# Nanobody substitutions against a PapB/FocB family regulator

The starting design was a nanobody (VHH) that sat across two helices and the connecting loop of a PapB/FocB family fimbrial expression transcriptional regulator from Escherichia coli. All structures and binding effects described here were predicted by computation, and none was measured.

Target sequence: MCKDDTKCCPKINSNELYPGGVDEKHFLLLVSIAPIYSVNVYKSLRAYFVEGRSRRYICDNYKINNGYLTVSINKINNLHRSLIRILRYYV

Starting nanobody: QVQLVESGGGLVQAGGSLRLSCAASGSISYILFMGWYRQAPGKQRELVAAINIAGLPDYADSVKGRFTISRDNAKNTVYLQMNSLKPGDTAVYYCNLLGVSDSDASEYWGQGTQVTVSS

Numbering runs sequentially along each chain and follows no antibody scheme.

In CDR1, F33 lay against target I36, Y37, S38, V39 and Y42, L32 met target L28, V31, S32 and Y42, and Y30 touched target L29. CDR2 followed the target's loop, with N52 and D58 hydrogen-bonded to the backbone of target I36 and V39, respectively. CDR3 set L98 against target Y42 and V100 against target L28, and reached target E24 and K25 through hydrogen bonds. The binder's E107 and its framework Y37 both engaged target K43.

Each variant was built on the running best and compared with it.

## D102G

Binder D102, in CDR3, had made a backbone hydrogen bond to target K25. Glycine was predicted to be tolerated, without a gain, and was not kept. It made no lasting contact. Elsewhere the binder gained contacts with target P35 and L28 and lost others with L29 and V39, changes that may have cancelled.

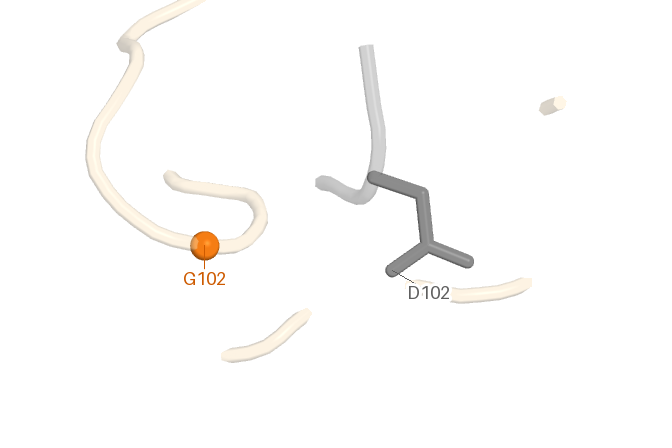
D102G with the old binder laid onto the new pose, old side chain gray and new orange; target residues, blue in other close-ups, are too distant to be drawn. These views use one predicted model apiece and draw its polar contacts as dashes; the description keeps to bonds found in a majority of the models.

## N52E and S103T

Binder N52 had bonded to the backbone of target I36 and touched target Y37, while S103 had a backbone hydrogen bond to target K25. The pair was computed to be unfavorable and was dropped. The variant could not be placed reliably. A longer, charged side chain may have suited the loop backbone poorly, but neither substitution was isolated.

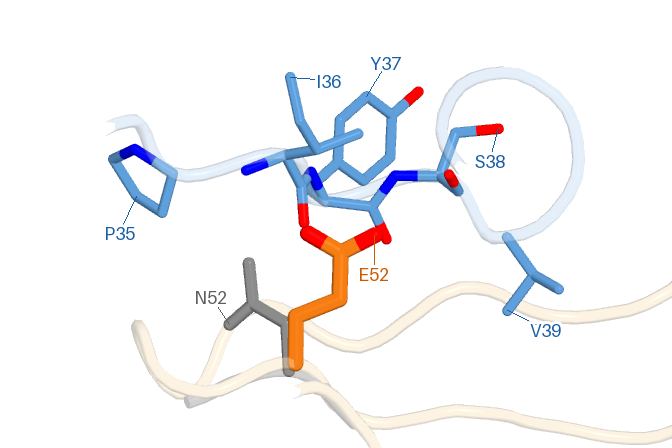
N52E laid onto the earlier design's pose, beside target P35 through V39.

## I53M

Binder I53, in CDR2, had only grazed target S32. With methionine the predicted effect was neutral, so the starting design stayed. M53 made fuller contact with S32, and binder Y30 traded target L29 for a hydrogen bond to the S32 backbone. The extra packing apparently brought no net benefit.

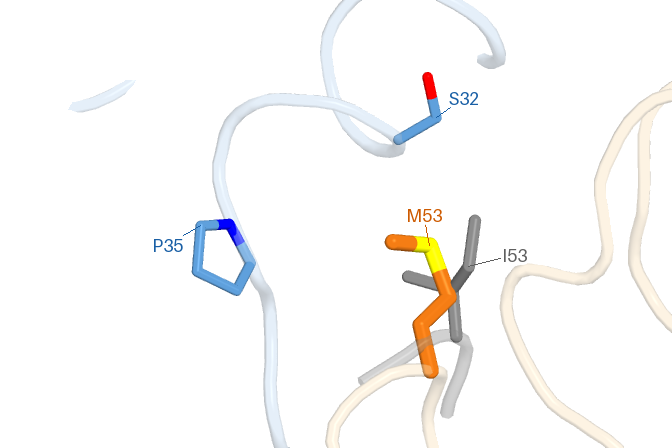
I53M with target S32 and P35.

## S103G

This substitution removed the side chain of binder S103, which had a backbone hydrogen bond to target K25. The variant was expected to be a stronger binder and became the running best.

G103 only brushed target K25 and L28, but binder I53 and A54 now met target P35, and A105 met target L28. Binder S106 lost its contacts, and framework Y37 lost its bond to target K43. Removing the serine may have let the binder resettle, exchanging polar contacts for better nonpolar packing.

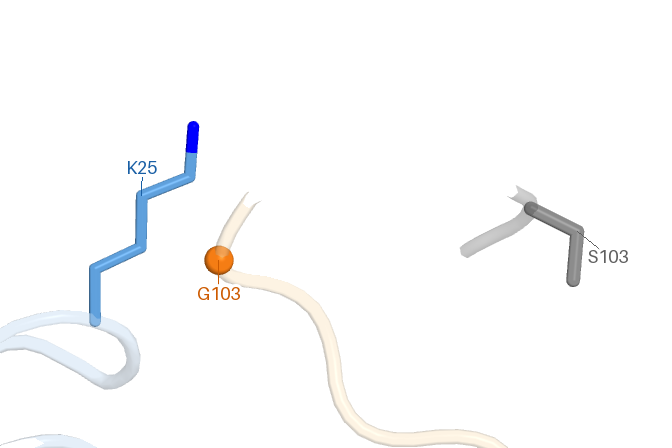
S103G near target K25, with the old binder laid onto the new pose.

## A54E

Binder A54, in CDR2, had rested against target P35. Glutamate left predicted binding about the same and was not carried forward. E54 kept the P35 contact, and binder N52 gained one with target Y37. The position seemed open enough to accommodate a longer, charged side chain.

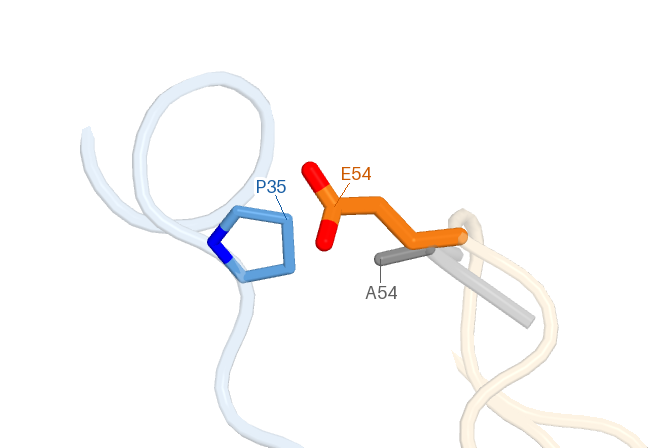
A54E beside target P35.

## G99Q and A105S

In CDR3, G99 had no persistent target contact, and A105 had leaned on target L28. Together the substitutions were predicted to be severely damaging and were discarded. No dependable binding arrangement emerged. The loop may have needed glycine's small size or flexibility at 99, although the serine could have contributed.

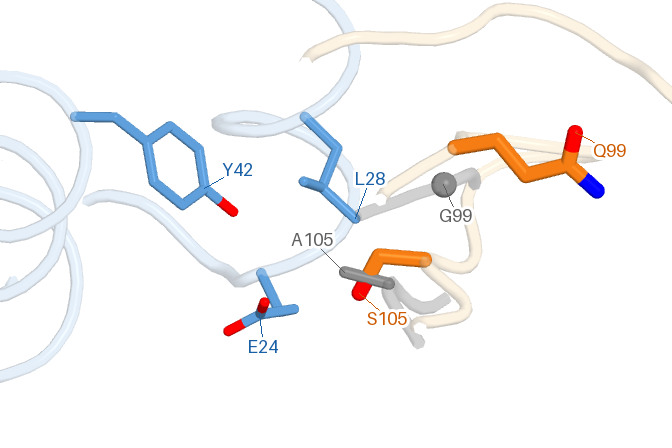
A105S and G99Q with target E24, L28 and Y42.

## L32G

In the running best, binder L32 lay against target Y42. The glycine variant was expected to be a weaker binder, and leucine stayed. Its position on the target was uncertain. Removing the side chain probably cost hydrophobic contact with the aromatic ring and may have loosened CDR1.

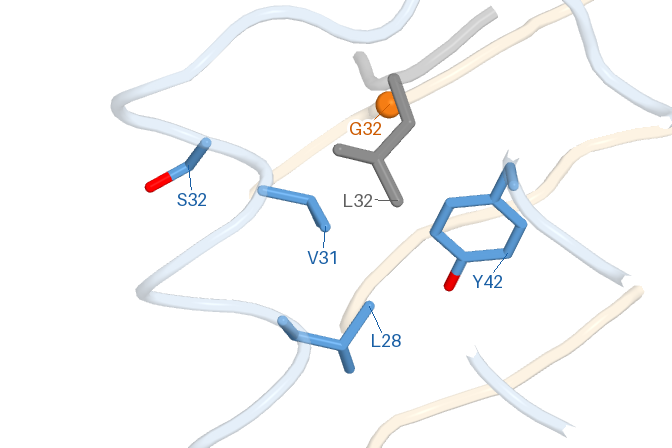
L32G with target L28, V31, S32 and Y42.

## D104R

Binder D104, in CDR3, had lightly touched target K25 and L28. The predicted effect of reversing its charge was strongly positive, and the variant became the running best, carrying S103G and D104R.

R104 itself only skimmed target E24 and L28. Elsewhere, binder P57 gained a backbone hydrogen bond to target Y37, and E107 formed the salt bridge with target K43 also seen at the start. Arginine may have suited the neighborhood of the acidic E24 better, but its slight contacts did not explain so large a gain.

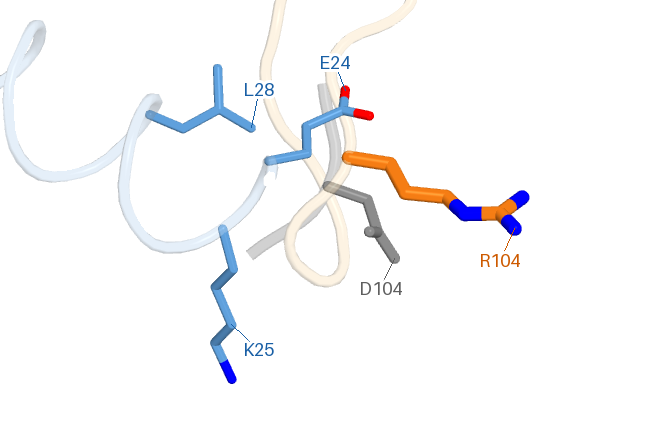
D104R with target E24, K25 and L28.

## F33W and G103N

Binder F33 had nestled among target I36 through V39 and Y42, while G103 had grazed target E24, K25 and L28. This combination was computed to be highly unfavorable and was set aside. It gave no trustworthy pose. Tryptophan may have been too large for the site, though its effect could not be separated from the asparagine's.

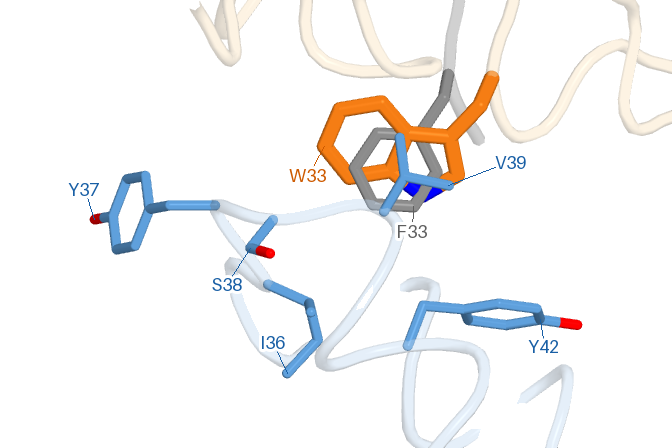
F33W among target I36, Y37, S38, V39 and Y42.

## P57E

Binder P57, in CDR2, had made a backbone hydrogen bond to target Y37. Glutamate had a negative predicted effect, so proline was retained. E57 made only glancing contact with that tyrosine, and binder Y30 lost its bond to the backbone of target L28. Proline's rigid ring had probably helped orient the backbone for bonding.

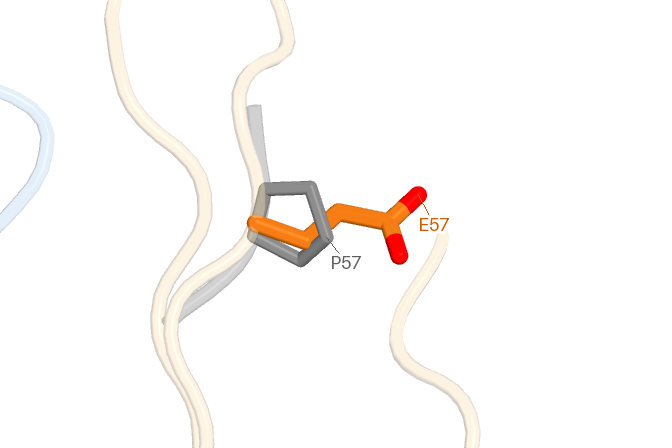
P57E, with no target residue near enough to be drawn.

## N52W and P57F

Both CDR2 residues had hydrogen-bonded to the target's loop, N52 to the I36 backbone and P57 through its own backbone to Y37. The variant was expected to be a much weaker binder and was not kept. Its placement was unresolved. Two bulky rings may have crowded the loop and disrupted those bonds, with each one's share unknown.

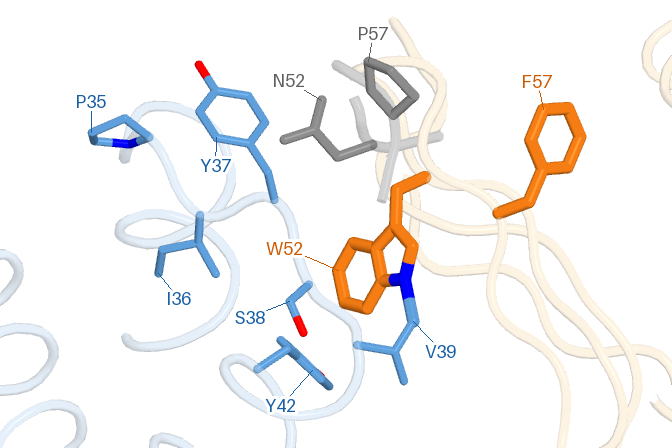
N52W and P57F with target P35 through V39 and Y42.

## F33W and V100I

Binder F33 had contacted target I36 through V39 and Y42, and V100 had touched target L28. Enlarging both was predicted to be very damaging, and the running best stood. No reliable complex was obtained. Both variants containing F33W fared badly, which suggested crowding at 33, although tryptophan was never tried there alone.

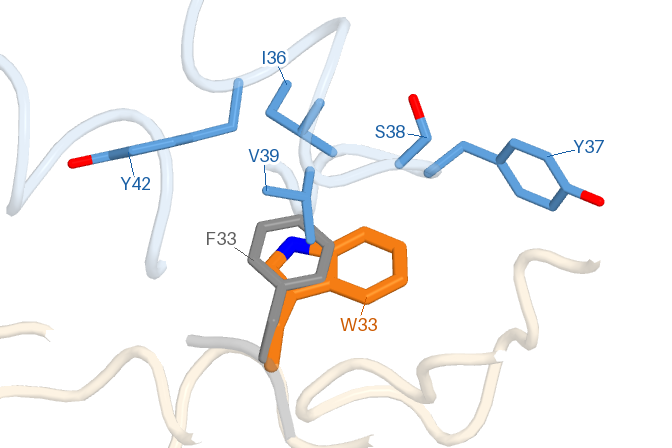
F33W laid onto the earlier design's pose, with target I36 through V39 and Y42.

## N52V

Here binder N52, the hydrogen-bond partner of the target I36 backbone, was replaced alone. Valine was computed to be strongly unfavorable and was rejected. The variant had no well-defined pose. Valine is similar in size but its side chain cannot hydrogen-bond, so the amide was probably an anchor.

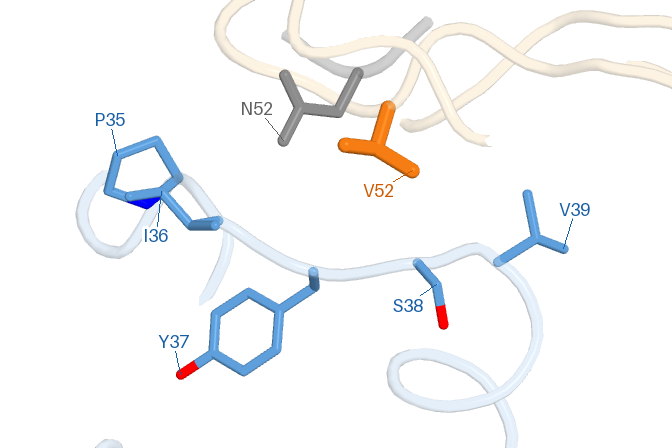
N52V beside target P35 through V39.

## I53D and A105S

Binder I53 had rested on target P35, and A105 on target L28. The predicted effect was negative, and neither substitution was kept.

S105 hydrogen-bonded to target E24 and Y42, but D53 had no stable contact. Binder A54 also lost target P35, P57 lost its bond to target Y37, and Y30 left target S32. A charge at 53 may have unsettled CDR2 enough to outweigh the new bonds.

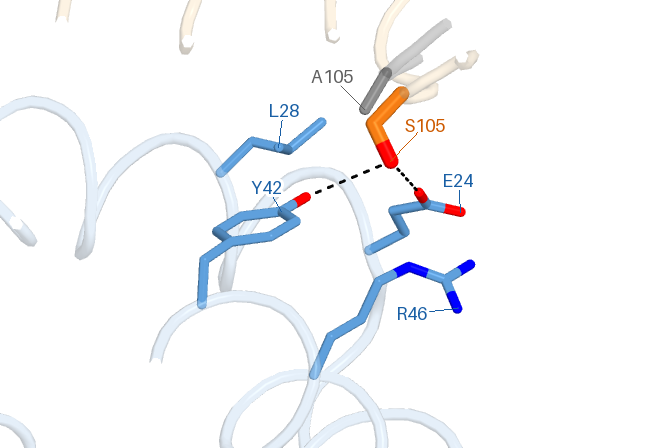
A105S with target E24, L28, Y42 and R46.

## Y30S

Binder Y30 had bonded to the backbone of target L28 and lain against target S32. The serine variant was expected to be a weaker binder and was dropped. S30 held no consistent contact, and binder P57 lost its bond to target Y37. Serine was probably too short to bring its hydroxyl to the helix.

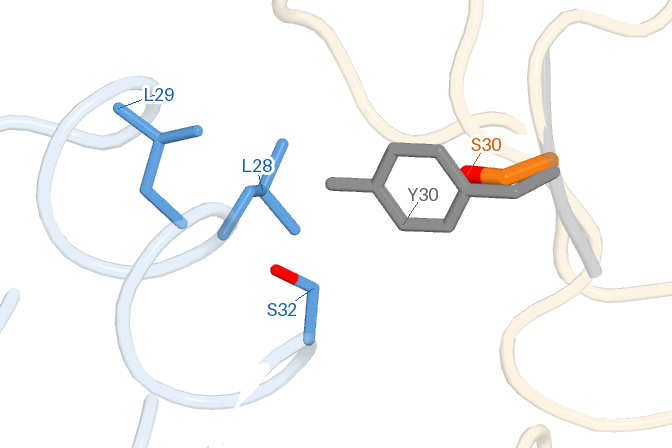
Y30S with target L28, L29 and S32.

## V100W

Binder V100 had made a hydrophobic contact with target L28. For tryptophan the predicted effect was strongly negative, so valine stayed. W100 touched target K25 and L28, and binder A105 reached target E24. However, binder I53 and A54 left target P35, and Y30 lost its bond to L28. The large ring may have shifted the binder, gaining local contact at the expense of CDR1 and CDR2.

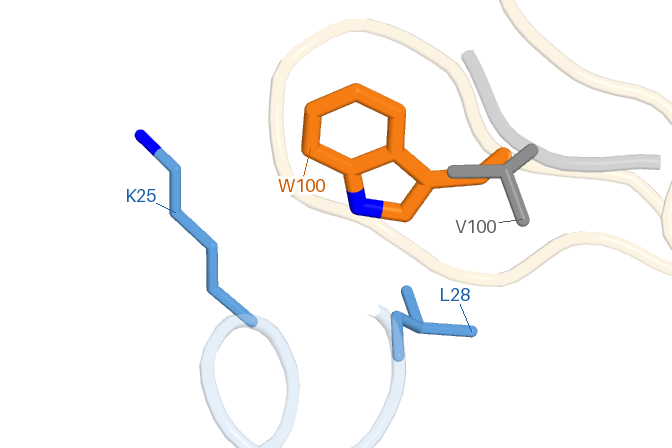
V100W with target K25 and L28.

## Y30D

Aspartate replaced binder Y30, which had engaged target S32 and the L28 backbone. The substitution was predicted to be highly damaging and was not adopted. D30 found no steady partner, and binder A105 lost target L28. The penalty exceeded serine's, perhaps because an unpaired charge compounded the loss of reach.

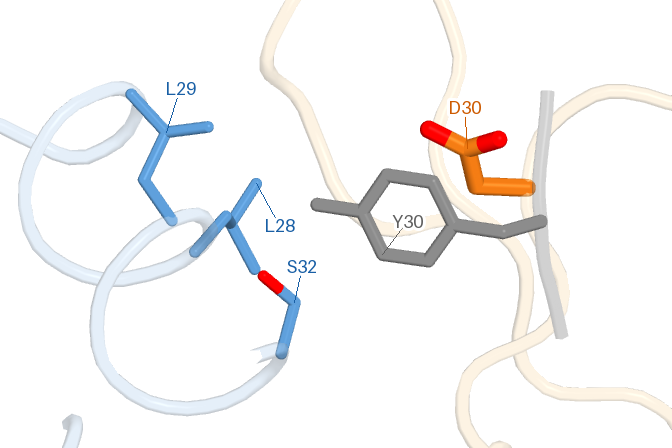
Y30D with target L28, L29 and S32.

## G103W

Binder G103 had sat at the fringe of target E24, K25 and L28. Tryptophan was predicted to be tolerated but offered no advantage, so glycine remained. W103 spread over target K25, L28 and L29, while binder A105 lost L28. There was evidently room for bulk, and the gained and lost contacts may have balanced.

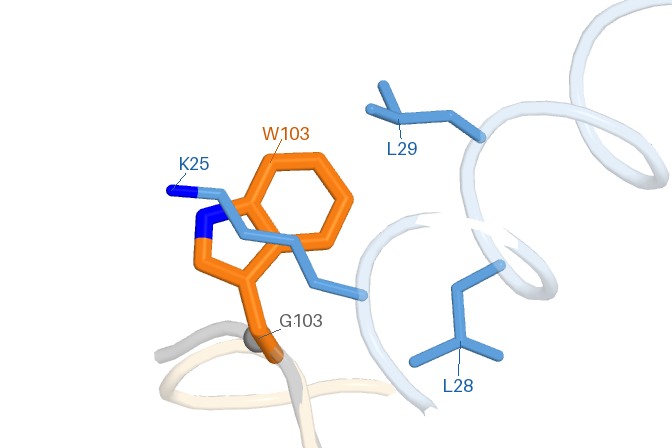
G103W with target K25, L28 and L29.

## I53S and A105E

Binder I53 and A105 had made nonpolar contacts with target P35 and L28, respectively. The pair was predicted to be advantageous and joined the running best.

E105 formed a salt bridge with target R46, a hydrogen bond to target Y42 and a backbone hydrogen bond to target E24, and lay along Y42 and R46. S53 only brushed P35. Binder Y30 moved its hydrogen bond from the backbone of target L28 to that of S32, and E107 lost its salt bridge with target K43. Glutamate's reach and charge plausibly supplied the gain, but neither substitution was tested alone.

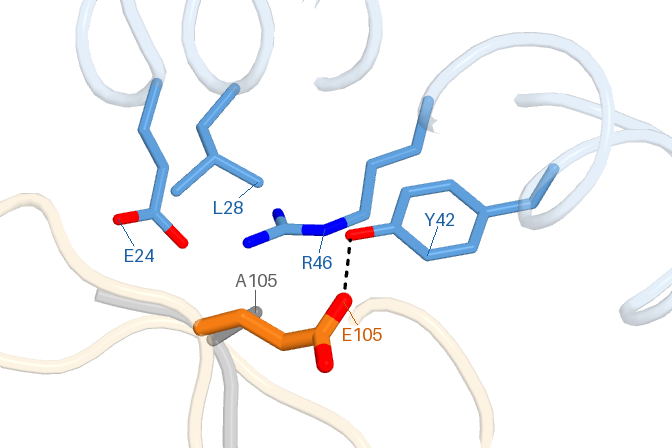
A105E with target E24, L28, Y42 and R46.

## The design with I53S, S103G, D104R and A105E

The overall best carried these four substitutions. It was expected to be a much stronger binder than the starting design, and its interface was predicted with confidence.

Final nanobody: QVQLVESGGGLVQAGGSLRLSCAASGSISYILFMGWYRQAPGKQRELVAAINSAGLPDYADSVKGRFTISRDNAKNTVYLQMNSLKPGDTAVYYCNLLGVSDGRESEYWGQGTQVTVSS

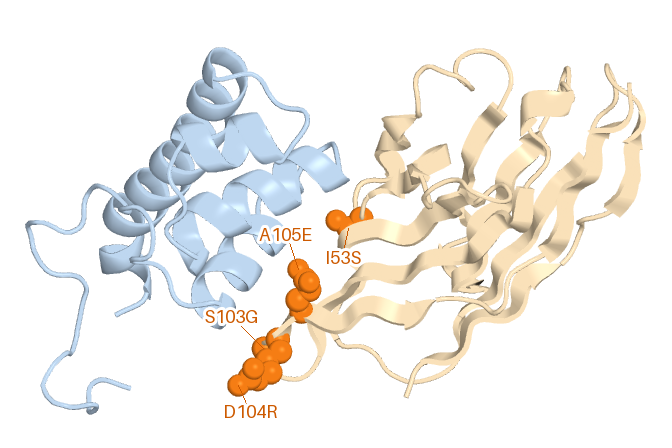
The whole final complex, with the target pale blue, the binder pale orange and the side chains changed from the start as orange spheres.

## What this target wanted from a binder

The predictions favored preserving the grip on the target's loop and Y42. That meant phenylalanine at binder 33, asparagine at 52 to bond with the target I36 backbone, proline at 57, and leucine at 32. Binder D58 and L98 also contacted this region but were never varied. Along the helix bearing target L28 and S32, the predictions favored a long-reaching tyrosine at binder 30 and a compact valine at 100.

Every predicted gain involved binder positions 103 to 105. Glycine was preferred to serine at 103, with tryptophan about as good, and arginine was much preferred to aspartate at 104. Glutamate at 105, facing target Y42 and R46, was favored together with serine at 53. Binder positions 54 and 102 each tolerated the one substitution tried.

The predictions argued against short polar residues at binder 30, glycine at 32, loss of the amide at 52, glutamate at 57 and tryptophan at 100. F33W, G99Q and I53D were also suspect, though seen only in pairs. Added CDR3 contacts were disfavored when they came with a loosened hold by both CDR1 and CDR2 around target S32 and P35.